# Reshaping an antibody Fv against a Fur-family regulator

The target was a bacterial ferric uptake regulator of the Fur family, a group of metal-responsive proteins that control gene transcription. The sequence used may be one domain of the full protein.

Target sequence: MQQRDNRLTALKLEQFKETCKSHQIKLTPQRLLIYEELMTTDEHPSTDMLYQRVRTIFPTISFDTVNRTLLTFHELGLAEIVGGTGNSKRFDGDTTKHHHFQCLKCKKIFDVNYEPYNQLEVSQELEERFQVLRANVYLEGYCDQCKE

The binder was an antibody Fv, a heavy-chain and a light-chain variable domain.

Starting sequence: VH: DVQLQESGPSLVKPSQTLSLTCSVTGDSGTNKDYSWIRKFPGNRLEYMGYVRYREGIDYNPSLKSRISITRDTSKNQYYLDLNSVTTEDTATYYCANFNGVYWGQGTLVTVSA VL: DIVLTQSPATLSVTPGNSVSLSCRASQSLELYLHWYQQKSHESPRLLIKYAALVLSGIPSRFSGSGSGTDFTLSINSVETEDFGMYFCQQSSSWPPTFGGGTKLEIK

The predicted pose of the binder on its target:
């Protein structure tokens, strides 16, 4: 019950405010709305998907504003871009370490929580060649609704 | 269209538990976070707490020892329990989605002997 | 808790005139201030989020301004449907809190 009670609360909002302040990013009503909508969805939206949600609330928002804002959030560590999703970027407001599954038919992205995936080792050869900052598992296939 | 409706008793005796249900209809599943708010006589509004679709729940500290908010996602219903009520808990109780765009009609609950 | 002080408590206006409603916070909210309208026997209706973002379906005569501790809701050319209660609400700190309201009534 209780660990999950704290994931999307005022703590995320305080983190957002502190990150923007420390990077001298001006808070605007549009940015605040976009962040709120990103944080309240499990859909892993593309820019277009989030744009459609935001414009139902604030109809004069532009696609470019949503796009630039999401990219800024990613640069600041406030959003992650889901790896392996092909041509369109998909965004995740949950920046904790976890993994993803994408259905190739319906294109839905699901969170994957499987502790052995958190234990992935990077070979000594790769660590000597590269500074590895992150390793994630990306699965693809057909979900419950789409498998035959 | 998303519609919220509160239901429960209109009269509760002191020391009992006030239990209310928020039923959500017309939602395609994009609004999963909901709040309970109450309005006292005299137009004072109080944010009681909320439940988020990832099972996060926060309560107003003033109510933390008496309040419980739960949900049944299969029925798209959200529940409020307020224990040990007094006459000062007489208010109109609202459910709303988290961003404040959709509200129920409100239900008046009177706490009286 | 953050205290929101709304003034005036009651504002009487002749339809067609413009008004401004004030909300003052006990500490900085930055932009985390929202405005609601509530008419008799109705639920609150969100008008403005984040100080100045006017929601879909809200008449263009409504606008909001301010940041930090001082916020204003403005209504240009008040119409008869605008009479009722107006509340500000902050979401800067937990728990969210509301102002005491301003009653807008016909003069």
């Amino acid at each position: 019950m209780q660990q999950r009670d704290n994931r999307l609360t005022a703590l995320k909002l305080e983190q957002f405010k502190e990150t923007c302040k420390s990077h001298q990013i001006k808070l605007t009503p549009q940015r605040l709305l976009i962040y709120e909508e990103l944080m309240t969805t499990d859909e892993h939206p593309s820019t277009d998907m989030l744009y459609q949600r935001v414009r139902t609330i604030f109809p004069t928002i532009s696609f470019d504003t949503v796009n630039r804002t999401l990219l800024t959030f990613h640069e600041l560590g406030l959003a992650e871009i889901v790896g392996g999703t092909g041509n369109s970027k998909r965004f995740d407001g949950d920046t904790t370490k976890h993994h993803h599954f994408q259905c190739l038919k319906c294109k839905k992205i699901f969170d994957v929580n499987y502790e052995p995936y958190n234990q992935l080792e990077v070979s000594q050869e790769l660590e000597e060649r590269f500074q590895v900052l992150r390793a994630n598992v990306y699965l693809e296939g057909y979900c419950d609704q789409c498998k035959e | 269209d998303v519609q919220l409706q509160e239901s429960g008793p209109s009269l509760v005796k002191p020391s009992q538990t006030l239990s209310l249900t928020c039923s959500v209809t017309g939602d395609s599943g994009t609004n999963k976070d909901y709040s309970w708010i109450r309005k006292f006589p005299g137009n004072r509004l109080e944010y009681m707490g909320y439940v988020r679709y990832r099972e996060g729940i926060d309560y107003n500290p003033s109510l933390k020892s008496r309040i419980s908010i739960t949900r049944d996602t299969s029925k798209n219903q959200y529940y409020l329990d307020l224990n040990s009520v007094t006459t000062e808990d007489t208010a109109t109780y609202y459910c709303a989605n988290f961003n404040g765009v959709y509200w129920g009609q409100g239900t008046l609950v009177t706490v009286s002997a | 808790d953050i205290v929101l002080t709304q003034s005036p408590a009651t504002l009487s206006v002749t339809p067609g005139n413009s008004v401004s409603l004030s909300c003052r916070a006990s500490q900085s909210l930055e932009l985390y201030l929202h405005w609601y309208q509530q008419k008799s026997h109705e639920s609150p209706r969100l008008l403005i989020k984040y100080a100045a973002l006017v929601l879909s379906g809200i008449p263009s005569r409504f606008s909001g301004s301010g940041s930090g501790t001082d916020f204003t809701l403005s209504i240009n050319s008040v119409e008869t449907e605008d009479f009722g209660m107006y509340f500000c609400q902050q979401s800067s700190s937990w728990p969210p809190t509301f102002g005491g309201g301003t009653k807008l009534e016909i003069k």

Residues were numbered sequentially along each chain, not by an antibody scheme. No binding was measured: both the structures and the outcomes below were computed by a prediction model.

The site combined greasy and charged surfaces. Target helices supplied Leu8, Leu13, Lys17, Pro29, Leu32, Leu33, Glu36, Glu37, Thr40, Arg53 and Ile57, and nearby loops added Asn6, Arg7, Thr41, Asp42 and Phe58. In the starting model, light-chain Tyr32, Tyr50 and Leu53 covered the greasy part. Heavy-chain Lys32 and Arg54 faced target acids, as did light-chain Lys49, which paired with Glu36.

## Heavy-chain N99Y with light-chain Y32L

This variant joined a CDR-H3 replacement, N99Y, to a CDR-L1 replacement, Y32L. The result was a large predicted loss, and the parent sequence was kept. Heavy-chain Asn99 had sat at the edge of target Glu36, Glu37 and Ile57, while light-chain Tyr32 had lain against Leu13, Lys17 and Leu32. Neither new side chain was placed reliably in the model, so the contacts offered no explanation, and the loss could not be assigned to either replacement.

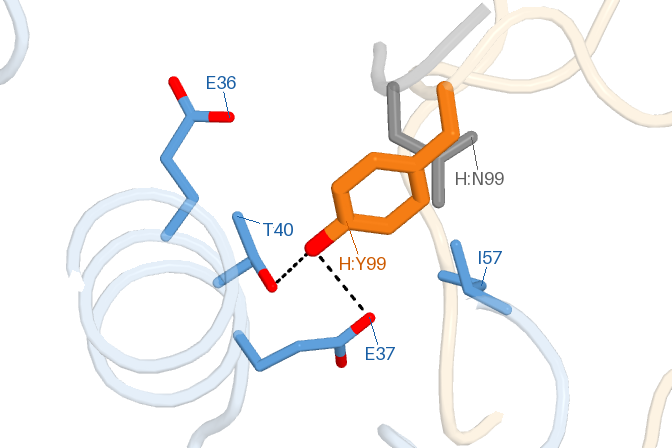
Close-up of heavy-chain N99Y, with the old side chain gray, the new one orange, and target Glu36, Glu37, Thr40 and Ile57 blue. Dashes in these pictures mark polar contacts in a single prediction; some don't hold up in repeat predictions, and the text doesn't count them.

## Heavy-chain T30R

Here CDR-H1 Thr30 became arginine. The replacement was expected to hurt, and the parent sequence stood. Thr30 had made a hydrogen bond through its backbone to target Arg53; Arg30 held no lasting contact with the target. New contacts from heavy-chain Arg52 to Thr9 and from Phe98 to Glu37 did not make up the difference. One likely reason is that a positive charge was brought near positively charged Arg53 without securing an acidic partner.

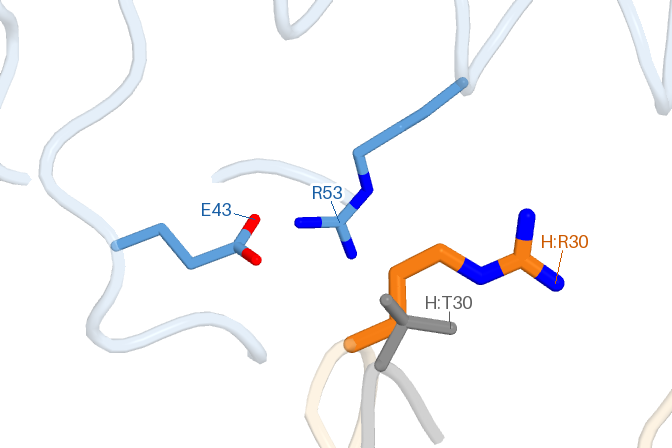
Close-up of heavy-chain T30R, with target Glu43 and Arg53 drawn.

## Heavy-chain F98Y

In CDR-H3, Phe98 was replaced by tyrosine, which adds one hydroxyl to the same aromatic ring. A predicted gain followed, and F98Y was carried into the parent sequence. Phe98 had only grazed target Glu36 and Thr40. Tyr98 hydrogen-bonded to Glu37 and Arg53 and rested against Glu37 and Thr40. Heavy-chain Asn31 also gained hydrogen bonds to Thr40, although Lys32 lost its salt bridge with Asp42. The hydroxyl probably suited this polar patch better than a purely greasy ring did.

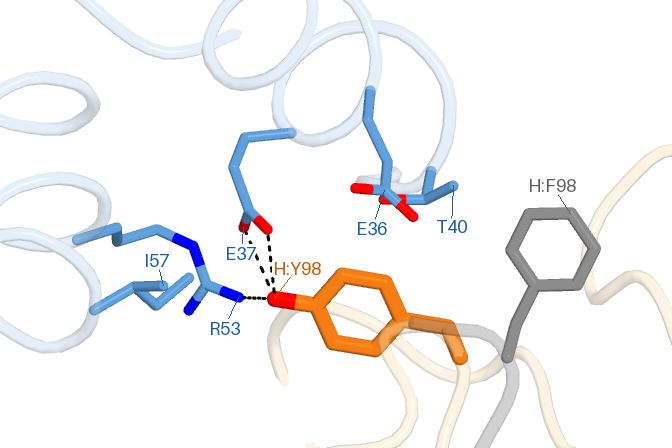
Close-up of heavy-chain F98Y, with target Glu36, Glu37, Thr40, Arg53 and Ile57 drawn.

## Light-chain Y32I with light-chain S92N

Two light-chain replacements were made together: Y32I in CDR-L1 and S92N in CDR-L3. The pair gave a predicted gain, and both entered the parent sequence. Ile32 kept contact with target Leu13 and Leu32 but gave up Lys17. Asn92 still hydrogen-bonded to Lys17, though the bond from the backbone at this position was gone. Heavy-chain Glu55 newly touched Leu8, and light-chain Glu30 touched Leu27. A compact greasy side chain plausibly suited the two leucines, but the separate shares of Ile32 and Asn92 remained unknown.

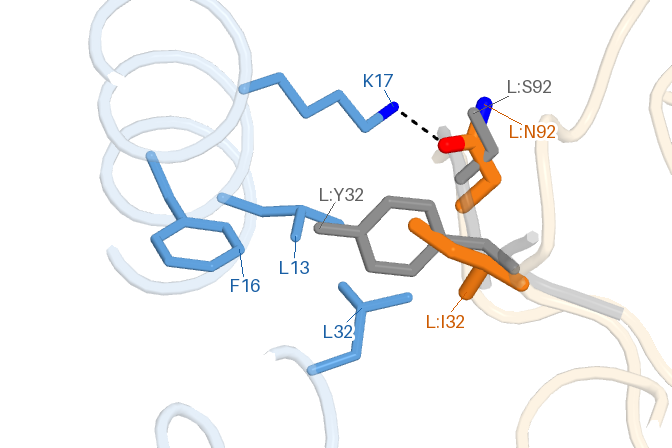
Close-up of light-chain Y32I and S92N, with target Leu13, Phe16, Lys17 and Leu32 drawn.

## Heavy-chain R54K with light-chain L53I

This variant paired R54K in CDR-H2 with L53I in CDR-L2. No real change was predicted, and the parent sequence was retained. By this stage heavy-chain Arg54 lay against target Asp42 and formed a salt bridge with Asp111; Lys54 did both as well. Light-chain Ile53 stayed on Pro29, Leu33 and Phe58, losing only Gln30. Both replacements preserved the character of the original, positive in one case and greasy in the other, which probably explains the level result.

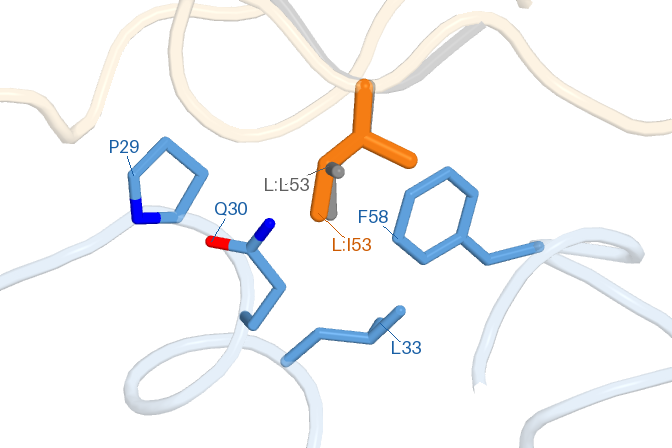
Close-up of light-chain L53I, with target Pro29, Gln30, Leu33 and Phe58 drawn.

## Light-chain L53I with light-chain S91T

L53I returned, this time beside S91T in CDR-L3. The variant was expected neither to help nor to hurt, so neither replacement was adopted. Ile53 again kept target Pro29, Leu33 and Phe58 without Gln30. Position 91 stayed at the fringe of Leu13 whether serine or threonine. Light-chain Tyr50 picked up contact with Glu36, while heavy-chain Glu55 lost Leu8. Both replacements were small and conservative, in keeping with the flat outcome.

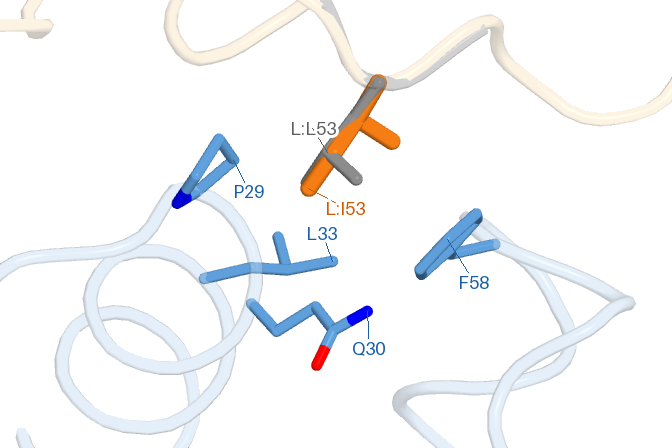
Close-up of light-chain L53I, with target Pro29, Gln30, Leu33 and Phe58 drawn.

## Heavy-chain R54Y with light-chain S56T

The replacements were R54Y in CDR-H2 and S56T in CDR-L2. Predicted binding was about level with the parent sequence, which stayed in place. Tyr54 gave up the salt bridge with target Asp111 but hydrogen-bonded to Asp42. Light-chain Thr56 kept the backbone pairing with Ile57 and the contact with Pro59, and its side chain added hydrogen bonds to the backbone of target Thr56 and Ile57. Elsewhere, heavy-chain Glu55 lost Leu8 and Asp58 lost Asn6. Gains and losses may have offset one another.

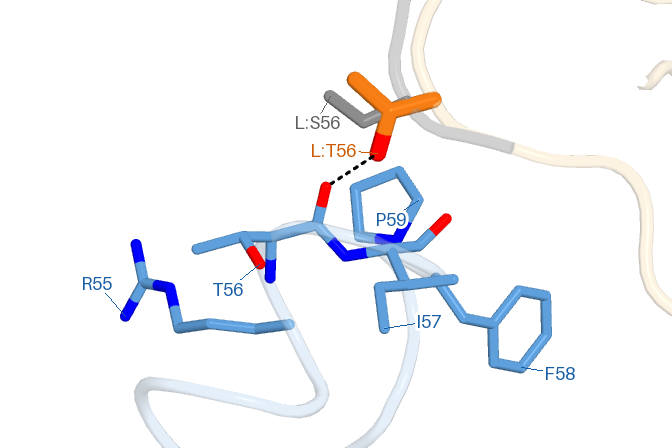
Close-up of light-chain S56T, with target Arg55, Thr56, Ile57, Phe58 and Pro59 drawn.

## Heavy-chain Y53N with heavy-chain G56Y

Two CDR-H2 positions changed: Tyr53 became asparagine and Gly56 became tyrosine. The model showed no meaningful shift, and the parent sequence continued. Tyr53 had rested on target Thr41 and Asp42, with a side-chain hydrogen bond to the backbone of Thr41; Asn53 kept only a marginal contact with Asp42. Tyr56, where glycine had touched nothing, reached Arg4 and Asp5. The new aromatic contact may have compensated for the lost one, though the pair did not show this separately.

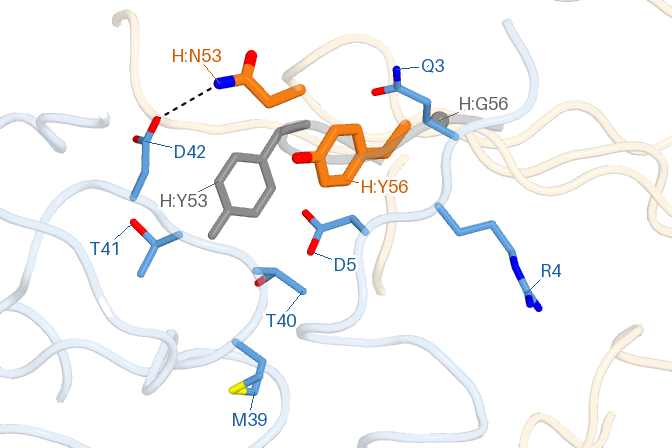
Close-up of heavy-chain Y53N and G56Y, with target Gln3, Arg4, Asp5, Met39, Thr40, Thr41 and Asp42 drawn.

## Heavy-chain I57F with light-chain Y50A

I57F in CDR-H2 was combined with Y50A in CDR-L2. A large predicted loss resulted, and the parent sequence was kept. Heavy-chain position 57 stayed at the margin of target Asn6 with either side chain. Light-chain Tyr50 had covered Pro29, Leu32 and Leu33 and hydrogen-bonded to Glu36; Ala50 retained only Pro29. Removing a large aromatic side chain with a polar end is the more visible damage, but I57F was never tested alone, so the blame stays provisional.

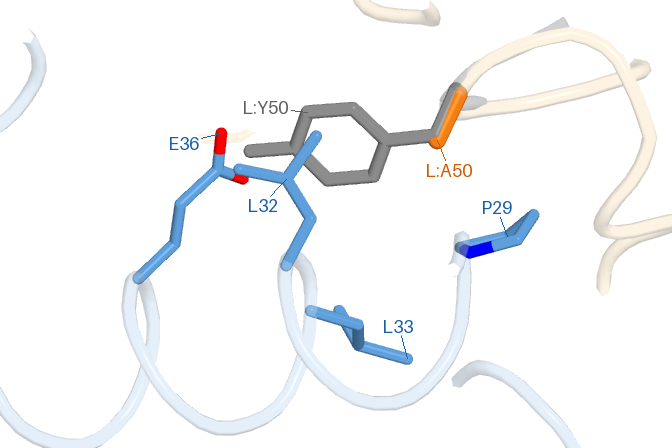
Close-up of light-chain Y50A, with target Pro29, Leu32, Leu33 and Glu36 drawn.

## Heavy-chain G29R with light-chain L53I

G29R in CDR-H1 accompanied another L53I in CDR-L2. Together they left the prediction essentially unmoved, and neither was carried forward. Gly29 had made no steady contact, and Arg29 only skimmed target Glu43 and Arg53. Ile53 behaved as before, holding Pro29, Leu33 and Phe58. The new arginine had both an acid and another positive charge nearby, which may be why it brought no clear advantage.

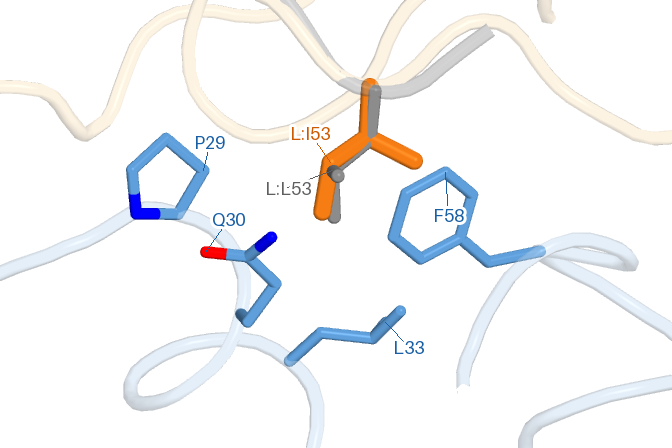
Close-up of light-chain L53I, with target Pro29, Gln30, Leu33 and Phe58 drawn.

## Light-chain A52S

This single replacement put serine at Ala52 in CDR-L2. It was predicted to be neutral, and the parent sequence remained. Ala52 had no steady contact, and Ser52 came only marginally close to target Pro29. Heavy-chain Glu55 lost its contact with Leu8. A small polar group beside a greasy proline had little to offer.

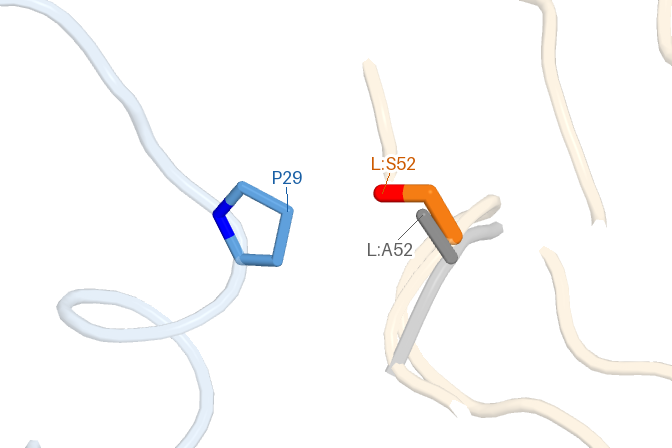
Close-up of light-chain A52S, with target Pro29 drawn.

## Heavy-chain R52N with heavy-chain E55G

Two more CDR-H2 residues changed, Arg52 to asparagine and Glu55 to glycine. Predicted binding held steady, and the parent sequence was not altered. Arg52 had been peripheral to target Asn6, Leu8 and Thr9, and Asn52 was equally peripheral, near Arg7 and Leu8. Gly55 lost Leu8. Tyr98 lost its contacts with Glu37, while heavy-chain Asp33 gained Thr40 and Tyr50 gained a side-chain hydrogen bond to the backbone of Thr9. The contacts did not settle why the balance came out even.

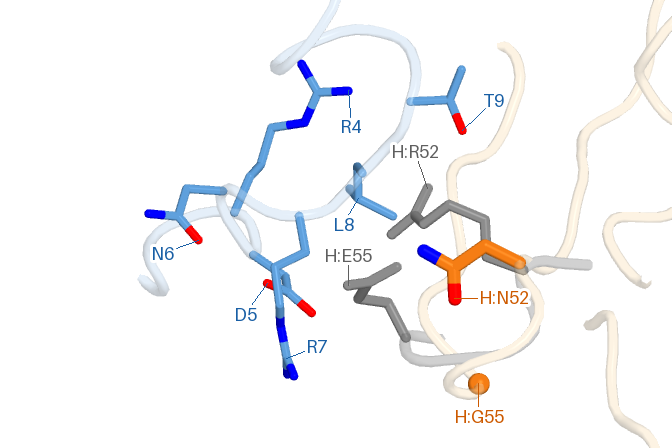
Close-up of heavy-chain R52N and E55G, with target Arg4, Asp5, Asn6, Arg7, Leu8 and Thr9 drawn.

## Heavy-chain T30R in the updated parent

T30R was tried again, now alongside Tyr98, Ile32 and Asn92. This time no difference was predicted, and Thr30 was kept. Thr30 had touched target Glu43 and hydrogen-bonded to Arg53. Arg30 gave up Arg53 but formed a salt bridge with Glu43. In the earlier background arginine had found no such partner, so its value at this position seemed to depend on reaching that acid.

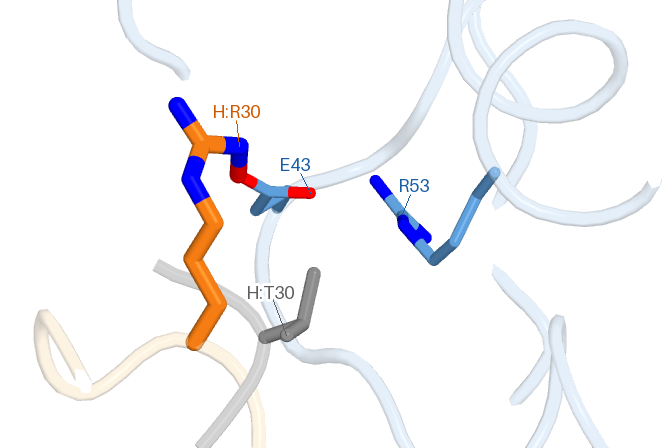
Close-up of heavy-chain T30R, with target Glu43 and Arg53 drawn.

## Heavy-chain R54K with light-chain W94F

R54K reappeared with W94F in CDR-L3. The variant ranked level with the parent sequence, which was retained. Lys54 again kept target Asp42 and the salt bridge with Asp111. Light-chain Trp94 had lain on Arg7, whereas Phe94 moved to Asn6. Preserved charge at one position and preserved aromaticity at the other fit the unchanged prediction.

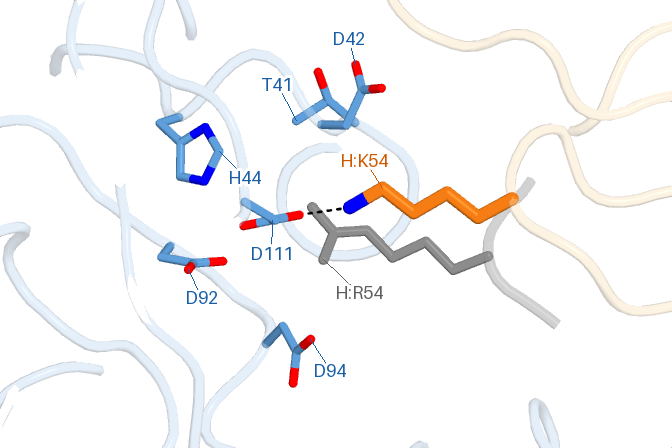
Close-up of heavy-chain R54K, with target Thr41, Asp42, His44, Asp92, Asp94 and Asp111 drawn.

## Heavy-chain Y53F

Tyr53 in CDR-H2 became phenylalanine, losing only its hydroxyl. The replacement was expected to make no difference, and tyrosine stayed. The hydrogen bond to the backbone of target Thr41 disappeared, but Phe53 still covered Thr41 and Asp42 and added Thr40. The retained ring probably did enough to make up for the missing bond.

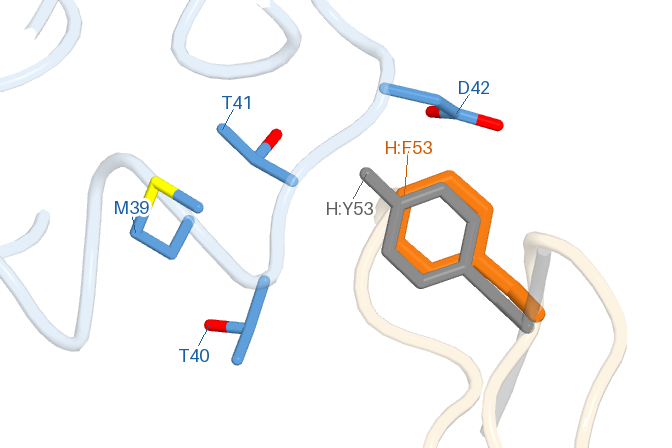
Close-up of heavy-chain Y53F, with target Met39, Thr40, Thr41 and Asp42 drawn.

## Heavy-chain D58L

In CDR-H2, Asp58 was replaced by leucine. Once more the prediction hardly moved, and the parent sequence was kept. Asp58 had touched target Asn6, and its side chain had hydrogen-bonded to the backbone of Arg7. Leu58 made only slight contact with Leu11. Heavy-chain Thr30, Asp33 and Tyr53 gained contacts with Arg53, Thr40 and Asp111, which may have cushioned the loss.

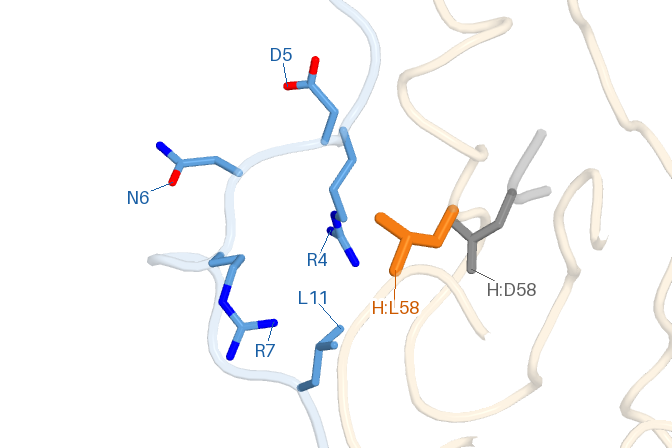
Close-up of heavy-chain D58L, with target Arg4, Asp5, Asn6, Arg7 and Leu11 drawn.

## The final design

The best-ranked design carried heavy-chain F98Y and light-chain Y32I and S92N. It showed a large predicted gain over the starting sequence, with moderate confidence in the modelled interface.

Final sequence: VH: DVQLQESGPSLVKPSQTLSLTCSVTGDSGTNKDYSWIRKFPGNRLEYMGYVRYREGIDYNPSLKSRISITRDTSKNQYYLDLNSVTTEDTATYYCANYNGVYWGQGTLVTVSA VL: DIVLTQSPATLSVTPGNSVSLSCRASQSLELILHWYQQKSHESPRLLIKYAALVLSGIPSRFSGSGSGTDFTLSINSVETEDFGMYFCQQSNSWPPTFGGGTKLEIK

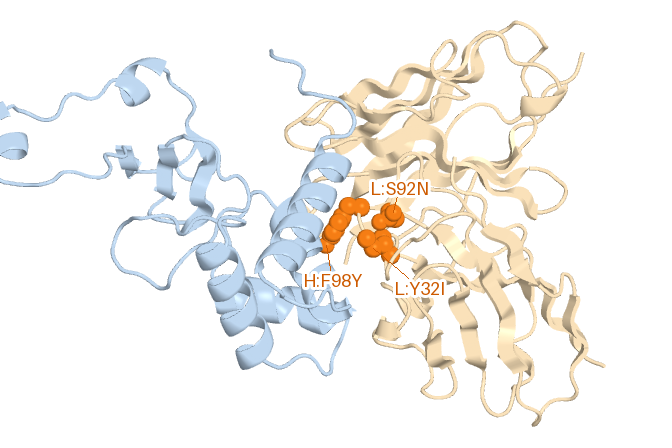
The whole final complex, with the target pale blue, the binder pale orange, and the side chains that differ from the start shown as orange spheres.

## What this target wants from a binder

The predictions favored a greasy light-chain surface over target Leu13, Pro29, Leu32, Leu33 and Phe58. Light-chain position 53 accepted leucine or isoleucine. Position 32 accepted isoleucine when paired with Asn92, which kept a hydrogen bond to Lys17. Light-chain Tyr50 appeared to need both its bulk and its polar end, though its loss was tested only alongside I57F.

On the heavy chain, tyrosine at position 98 had the clearest support, since F98Y was tried alone. Its exact contacts with target Glu37 and Arg53 varied between models, so the hydroxyl's role is still an inference. Position 54 faced target acids and tolerated arginine, lysine or a hydrogen-bonding tyrosine. Position 53 was forgiving, as was position 58.

The predictions advise against trimming light-chain Tyr50 to alanine, and against adding arginine at heavy-chain position 30 unless it can pair with target Glu43. The combination of heavy-chain N99Y and light-chain Y32L is also best avoided, although which half did the harm is unresolved.